Mutating a minibinder against a Fido domain-containing protein

The target is a Fido domain-containing protein, with the sequence: MNVVRYLTETEIVAINLYLIKKYSPSEKEGVKIPSLLNSAVHRPQQSAFLEDRYGSLFEKAAALFDSLAKNHAFHNGNKRTAFVSMVQFLKYNGYRLTAPQKAAEDFTVDVVNHVYSFEEITAWIETNSQLVG

The starting minibinder is: QKYKISEEDFAKSQESFAEAEKMLEERGYTDEDFEIMDGIGNYDLSEYGLTPEQQKAERVYLKMIAVQIYQDEDLSGFLESMAKSDDDN

The predicted pose of the binder on its target:
Amino acid sequence: MNVVRYLTETEIVAINLYLIKKYSPSEKEGVKIPSLLNSAVHRPQQSAFLEDRYGSLFEKAAALFDSLAKNHAFHNGNKRTAFVSMVQFLKYNGYRLTAPQKAAEDFTVDVVNHVYSFEEITAWIETNSQLVG
Amino acid sequence: QKYKISEEDFAKSQESFAEAEKMLEERGYTDEDFEIMDGIGNYDLSEYGLTPEQQKAERVYLKMIAVQIYQDEDLSGFLESMAKSDDDN
């Protein structure tokens, strides 16, 4: 069983800073509520009684994405930061997200609008992930 | 700990960053892109309780994360499109 590599808080901050500086530099960048960032970043690693709450890689990816997209830890770019963080998490663990651009945009908006259950978010990520190699 | 970087890891990070910068230049990335990377590396981490020494180590690492995003060309269209419609606070 391979050890899962998780993103750190500072990695996700770097993602947000990049997105704002590159694509929307007039918006305020960076962390608005640090405790919400900490909560989102550590959700995939939650466990009880030495068992992971999120057992599959794709459940872990969904937990990260769902929390970052919805909890507003950043001043701006919460949706974009959530999606890129999820993609980076998958990449660290050997997967490439394969969804076409329009599908990724629609999915991200629909998640924030509460269209999907957590299980449906997980399924979407799994369906649109391909093992590299 | 999420902010621990050994002296060896720091040296490796500097070498990897230099190679990534060279690759980005070969792809035609601009001075603006490199200024963005520098700005990320200079982000104030005092809100996270880091010592000045920890902040120096993390700055190089943060720049490497930004480079990894640049290497993923599939994301640029998504990011451009979503910046126009992103309704964050």
């Amino acid at each position: 069983m391979n050890v899962v590599r998780y993103l750190t808080e500072t990695e996700i901050v770097a993602i947000n800073l990049y997105l704002i500086k590159k694509y929307s530099p007039s918006e305020k960048e960076g962390v608005k509520i640090p405790s919400l960032l900490n909560s989102a970043v550590h959700r995939p690693q939650q466990s009880a009684f030495l068992e992971d709450r999120y057992g599959s890689l794709f459940e872990k990816a969904a937990a990260l994405f769902d929390s970052l997209a919805k909890n507003h830890a950043f001043h701006n770019g919460n949706k974009r930061t959530a999606f890129v963080s999820m993609v980076q998490f998958l990449k660290y663990n050997g997967y490439r997200l394969t969804a076409p651009q329009k599908a990724a945009e629609d999915f991200t908006v629909d998640v924030v609008n509460h269209v999907y259950s957590f299980e449906e978010i997980t399924a979407w990520i799994e369906t649109n992930s391909q093992l590299v190699g | 700990q999420k902010y621990k970087i050994s002296e060896e890891d720091f040296a490796k990070s500097q070498e990897s960053f230099a190679e990534a910068e060279k690759m980005l230049e070969e792809r035609g990335y601009t001075d603006e892109d490199f200024e963005i990377m520098d700005g990320i590396g200079n982000y104030d981490l005092s809100e996270y309780g880091l010592t000045p020494e920890q902040q120096k180590a993390e700055r190089v690492y943060l720049k490497m994360i930004a480079v990894q995003i640049y290497q993923d060309e599939d994301l640029s269209g998504f990011l451009e499109s979503m910046a126009k419609s992103d309704d964050d606070n």

Nothing here was measured; both the structures and the outcomes are computational predictions.

1. The mutant L62N/M82E scores far below the starting design, which remains the parent sequence. Binder L62, in helix 3, rests on target T10 and A14, while binder M82, in helix 4, lies against target K79, R80, E105 and T108. The mutant cannot be placed reliably on the target. Making both hydrophobic side chains polar probably spoils their packing, though either mutation could be responsible.

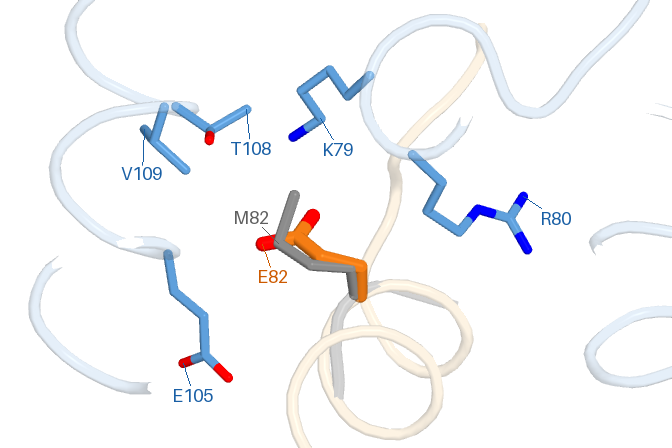
M82E beside target K79, R80, E105 and T108, with the old side chain gray, the new one orange and target residues blue. These views use one predicted model apiece and draw its polar contacts as dashes; the description keeps to bonds found in a majority of the models.

2. L62P/F78L is expected to hurt and is dropped. Binder P62 keeps target A14 but loses T10. In helix 4, binder L78 retains the ring's partners, target F83, A104 and E105, and adds Q101. The binder also shifts. Proline cannot donate a backbone hydrogen bond, so a disturbed helix 3 is a plausible cause.

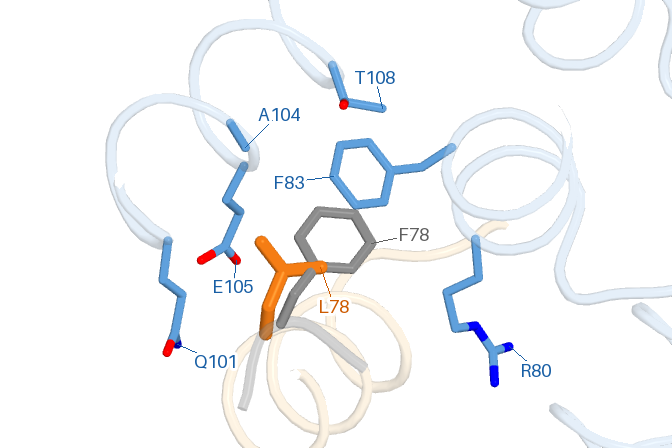
F78L among target F83, Q101, A104 and E105.

3. Y61Q/I65M scores level with the parent sequence and is not kept. Binder position 61 trades packing and a hydrogen bond with target E11 for a hydrogen bond to target Y92. Binder M65 covers target E11 and I15, as isoleucine does, and also reaches Q88. The exchanges may simply balance.

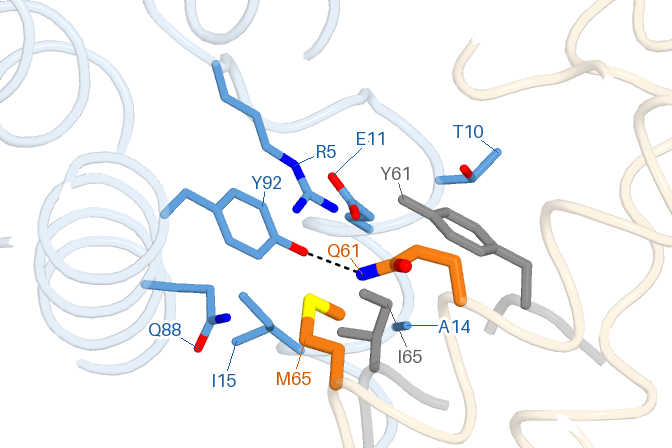
Y61Q/I65M near target E11, I15, Q88 and Y92.

4. Y70D/L79F underperforms in silico and is discarded. Binder Y70 leans on target Y18 and K22; aspartate still touches Y18, hydrogen-bonds to it and forms a salt bridge with K22. Binder F79 keeps target L19, Y23 and V84, gains I15 and Y18, and loses R80. Other helix 4 contacts disappear, suggesting that the larger ring may unseat its neighbours.

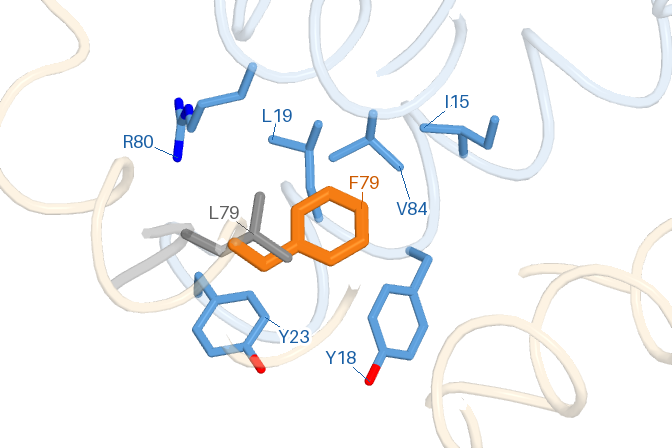
L79F against target I15, Y18, L19, Y23, R80 and V84.

5. E80T/N89L is predicted to be harmless, but is not adopted. Binder E80 rests on target Y23, which threonine only grazes. The binder's terminal N89 brushes target H72 and N76, and leucine finds no lasting partner. Neither original side chain seems essential.

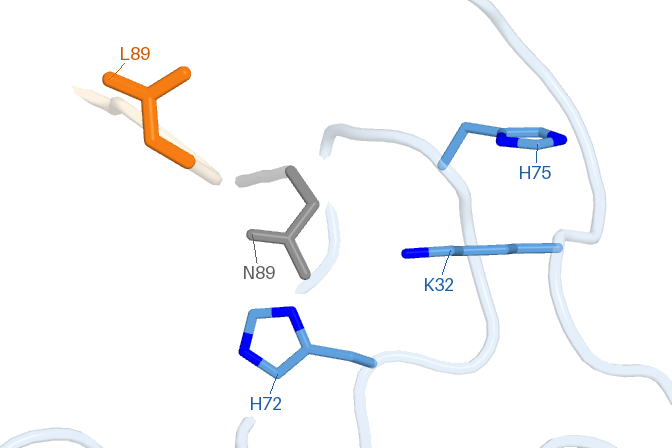
N89L with target K32, H72 and H75.

6. E80K/A83K scores below the parent sequence and is set aside. Binder K80 still meets target Y23, but K83 replaces alanine's packing on that ring with glancing contact to Y23 and R80. Binder D86 also loses its salt bridge to target R80. A long, positive side chain may fit poorly so near this arginine.

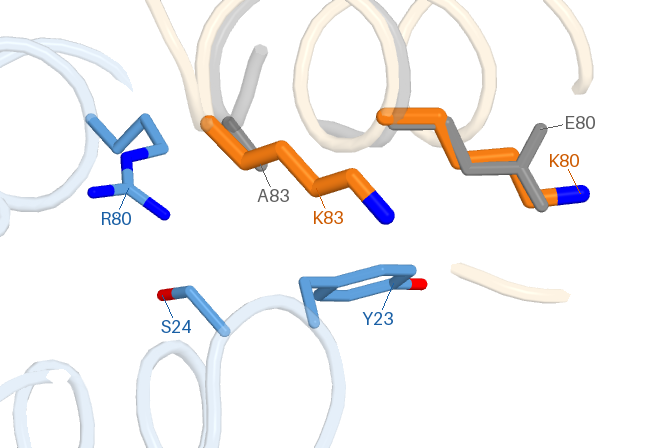
E80K/A83K near target Y23, S24 and R80.

7. Y61F/M64Q outperforms the parent sequence in silico and takes its place. Without its hydroxyl, binder residue 61 gives up the hydrogen bond to target E11, yet stays against that residue and adds packing with I15 and Q88. Binder position 64 has no stable contact before or after. The broader ring packing could explain the gain, but a contribution from M64Q cannot be excluded.

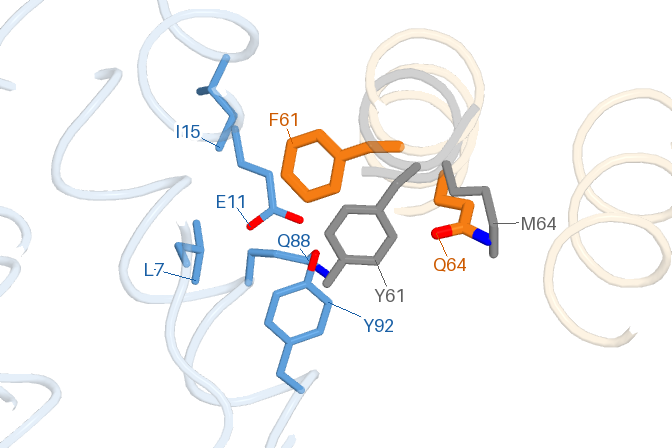
Y61F/M64Q near target E11, I15 and Q88, with the old binder overlaid on the new pose.

8. I5F/R27E is predicted to be harmful and is left behind. Binder position 5 lies in the opening loop and position 27 in helix 1, and neither holds on to the target in either design. The contacts do not explain the loss.

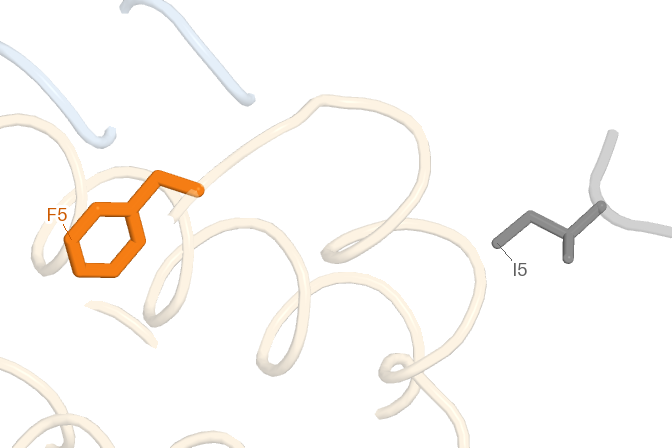
I5F with the old binder overlaid on the new pose and no target residue near enough to draw.

9. I5F/D74S makes little predicted difference, so the parent sequence stands. Binder F5 again has no steady partner. In helix 4, binder S74 keeps aspartate's packing with target P100 and Q101 but loses the hydrogen bond to the Q101 backbone, which appears dispensable here. Since I5F is tolerated, R27E becomes the likelier cause of the previous loss.

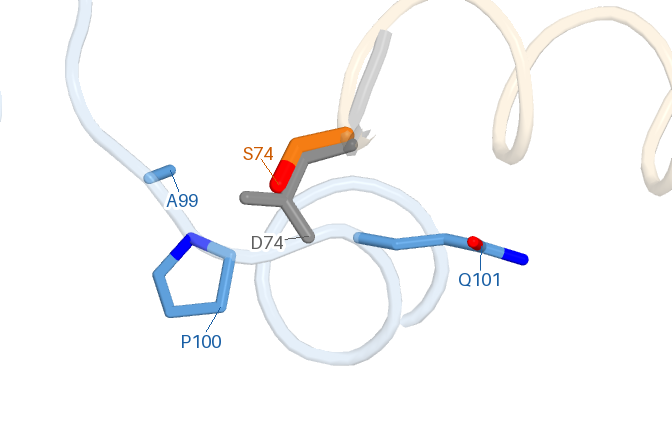
D74S beside target A99, P100 and Q101.

10. D74L/G77Y is expected to hurt and is not retained. Binder L74 reaches target F83 and L97 and leaves P100, while binder Y77 lies against target Q101. Both positions lose their hydrogen bonds to Q101. This part of helix 4 may prefer small or polar residues to extra bulk, although the two mutations are not separated.

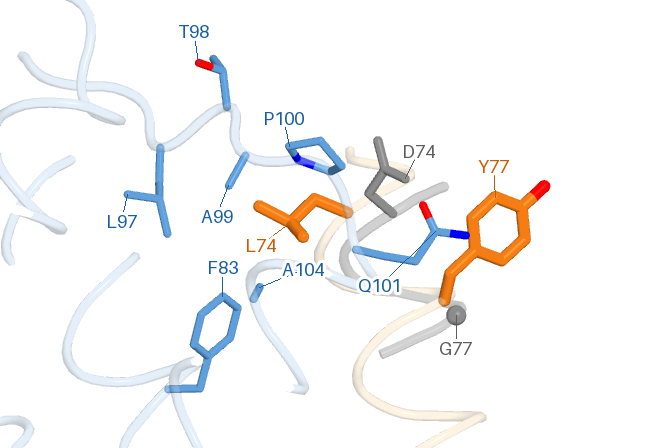
D74L/G77Y near target F83, L97, P100 and Q101.

11. With Q1N/A66M the prediction is about unchanged, and neither mutation is kept. The binder's first residue has no regular contact in either form. Binder M66 settles against target Y18, which alanine scarcely reaches, but binder M37 and L62 lose that ring. Packing seems to be redistributed rather than increased.

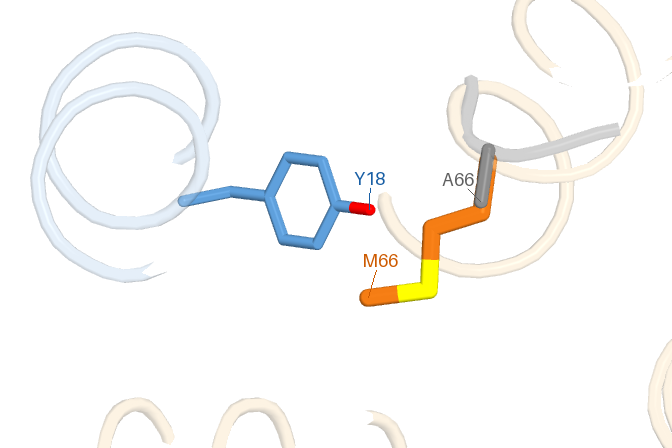
A66M next to target Y18.

12. I5F/E58Y scores far above the parent sequence and replaces it. In helix 3, binder E58 hydrogen-bonds to target T10 and touches T10 and E11; tyrosine instead lies over T10 and A14 and hydrogen-bonds to their backbone. The pose shifts, with binder F5 now on target T10 and V13, and binder Y3 gaining target V13, V31 and a hydrogen bond to E9. The salt bridge from binder D33 to target K22 is lost. Because earlier mutants containing I5F bring no gain, E58Y probably drives the change, perhaps creating a pose in which F5 is useful. Small target side chains plausibly let both rings approach closely.

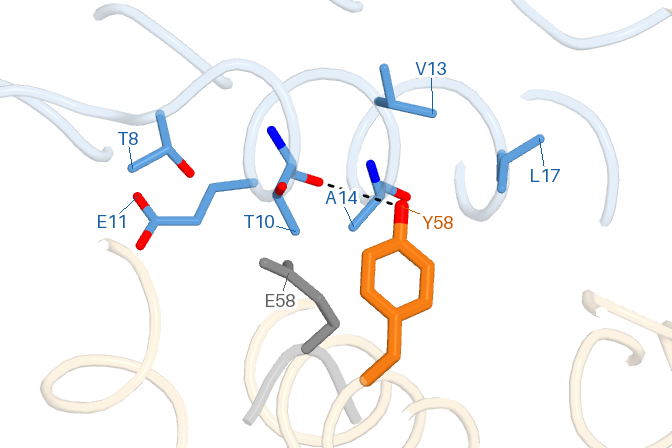
E58Y against target T10, E11, V13 and A14.

13. Q64M/D74N comes out neutral in silico and is not carried forward. Binder position 64 only skims target Q88 either way. Binder N74 preserves the packing with target P100 and the hydrogen bond to the Q101 backbone, so a negative charge seems unnecessary. Binder Q68 loses its hydrogen bonds to target Q88 and K91 at no evident cost.

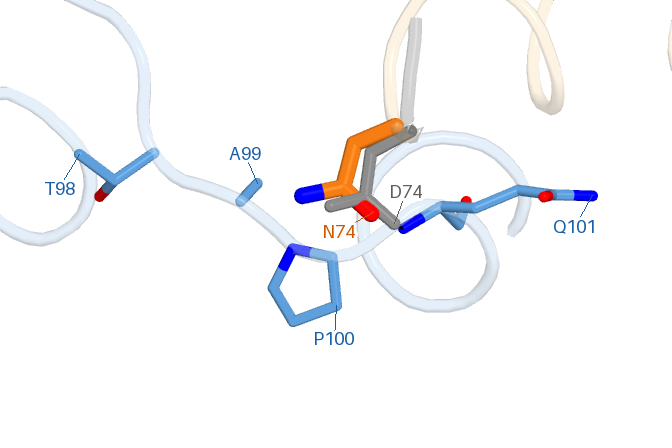
D74N beside target P100 and Q101.

14. F61Y/D74N scores about the same as the parent sequence, which is retained. Binder Y61 keeps phenylalanine's contacts with target E11 and A14 and adds a hydrogen bond to Y92, while binder N74 behaves as before. Any advantage of removing the hydroxyl in mutant 7 is not apparent in this pose.

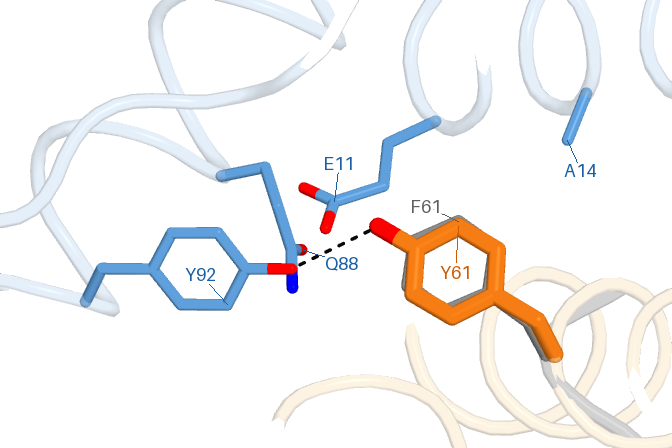
F61Y near target E11, A14, Q88 and Y92.

15. D9Q/F10S underperforms in silico and is rejected. In helix 1, binder D9 hydrogen-bonds to target E9 and T10 through their backbone, and to the T10 side chain. Binder F10 rests on target T10 and bonds to it through its own backbone. Neither replacement holds a contact, and binder Y58 loses its hydrogen bonds too. Aspartate suits the exposed amides at the start of a helix, so losing such a cap may matter, as may losing the ring.

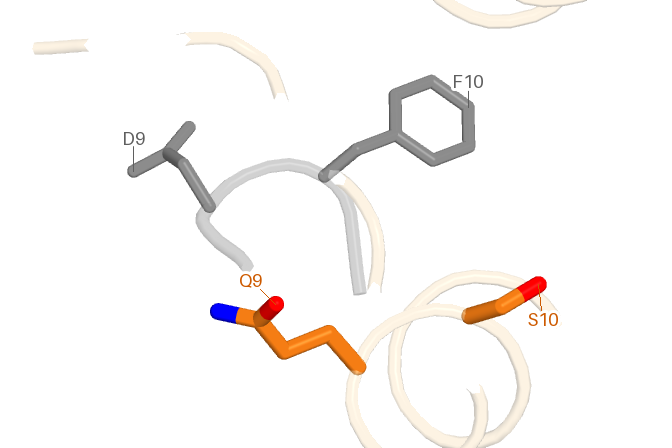
D9Q/F10S with the old binder overlaid on the new pose and no target residue within drawing range.

16. E15R/F78T is predicted to be harmless, and the parent sequence stays. Binder R15 still touches target R5, but a salt bridge becomes a meeting of like charges. Binder F78 spans target F83, A104, E105 and T108, whereas threonine keeps only F83. Binder M82 gains contact with target F83 and may compensate, but the contacts do not fully explain this tolerance.

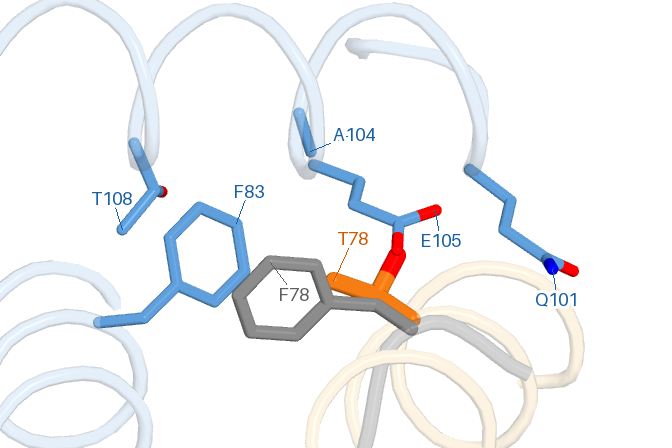
F78T among target F83, A104, E105 and T108.

17. Y58F/L62I is expected neither to help nor to hurt, and is not taken up. Binder F58 loses the hydrogen bonds to the target backbone, but still covers T10 and A14 and adds L17. Binder I62, like leucine, meets target A14 and Y18. The value of position 58 therefore seems to lie in its ring more than its hydroxyl.

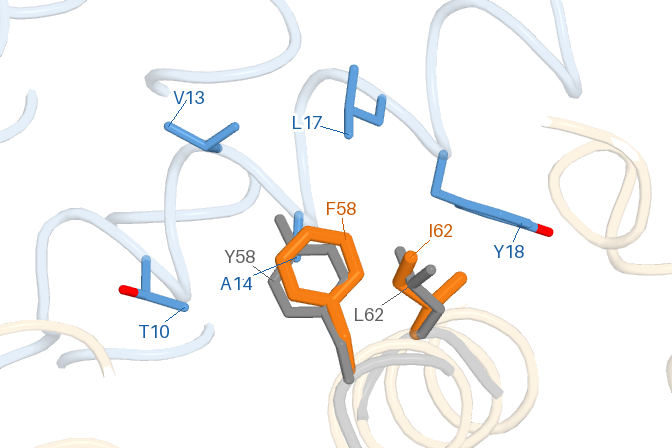
Y58F/L62I along target T10, A14, L17 and Y18.

18. L75K/D88E scores below the parent sequence and is dropped. Binder K75 still touches target F83, but brings a charge to a hydrophobic contact, and neighbouring binder D74 loosens its hold. In the tail, binder D88 hydrogen-bonds to the backbone of target G77 and N78, whereas the longer glutamate merely brushes N76. Either change could account for the loss.

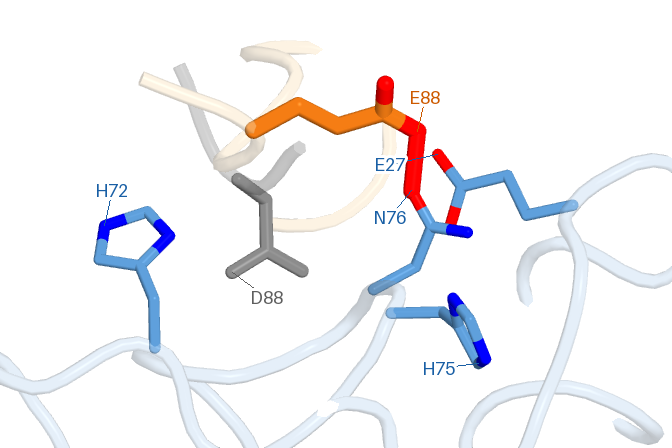
D88E near target E27, H72, H75 and N76, with the old binder overlaid on the new pose.

19. F17I/D38T is predicted to be harmful and is not kept. Binder F17, in helix 1, just reaches target T10, and isoleucine loses even that. Binder loop position 38 touches target Y18 in both forms. Binder F10 and Y58 lose hydrogen bonds to target T10, and binder F61 leaves target A14, so the effect may be indirect, through the arrangement of the binder's helices.

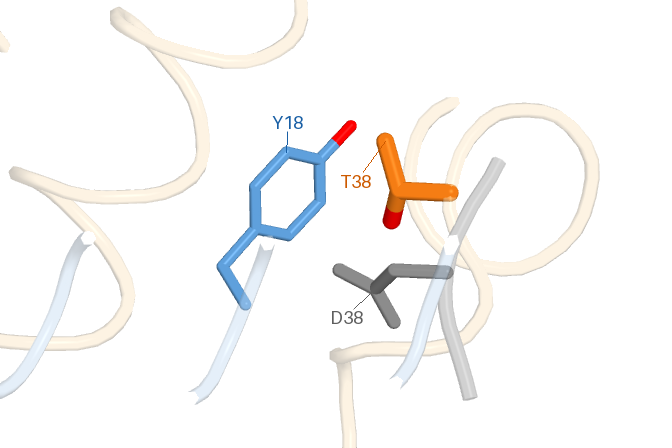
D38T next to target Y18.

The best design is mutant 12, which carries I5F/E58Y/Y61F/M64Q and scores far above the start, with a confidently predicted interface. Its sequence is: QKYKFSEEDFAKSQESFAEAEKMLEERGYTDEDFEIMDGIGNYDLSEYGLTPEQQKAYRVFLKQIAVQIYQDEDLSGFLESMAKSDDDN

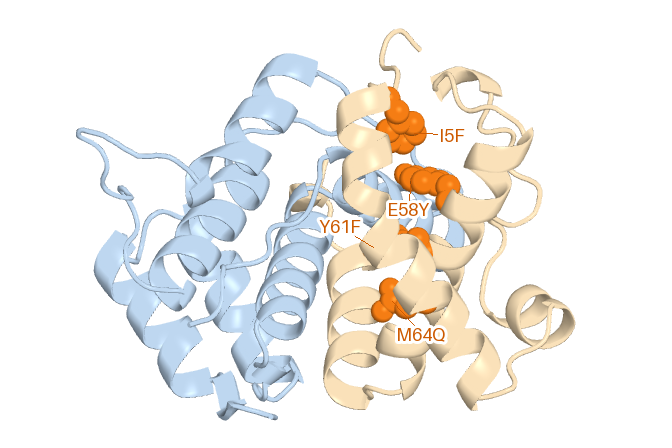
The final complex, with the target pale blue, the binder pale orange and the side chains of I5F/E58Y/Y61F/M64Q as orange spheres.

The predictions favor a binder that covers the target helix running through T10, V13, A14 and Y18 with aromatic and aliphatic side chains. On the binder, this means tyrosine or phenylalanine at 58 and 61 and leucine or isoleucine at 62, supported by the rings of Y3 and F5. They also favor keeping binder D9 and F10 at the start of that target helix.

Across the patch formed by target Y23, R80, F83 and V84, the favored design has hydrophobic binder residues L75, L79 and M82 and small ones at 77 and 83, followed by D88 bonding to the target backbone. Binder position 74 accepts small polar side chains, and 78 tolerates threonine. The changes to avoid in the binder, all inferred from paired mutations, are proline or asparagine at 62, charge at 75, 82 or 83, and added bulk at 74, 77, 79 or 88. Replacing binder F17, R27, D38 or Y70 also calls for caution. Extra contacts alone are not enough; the largest predicted gain comes with rings seated against target T10, V13 and A14.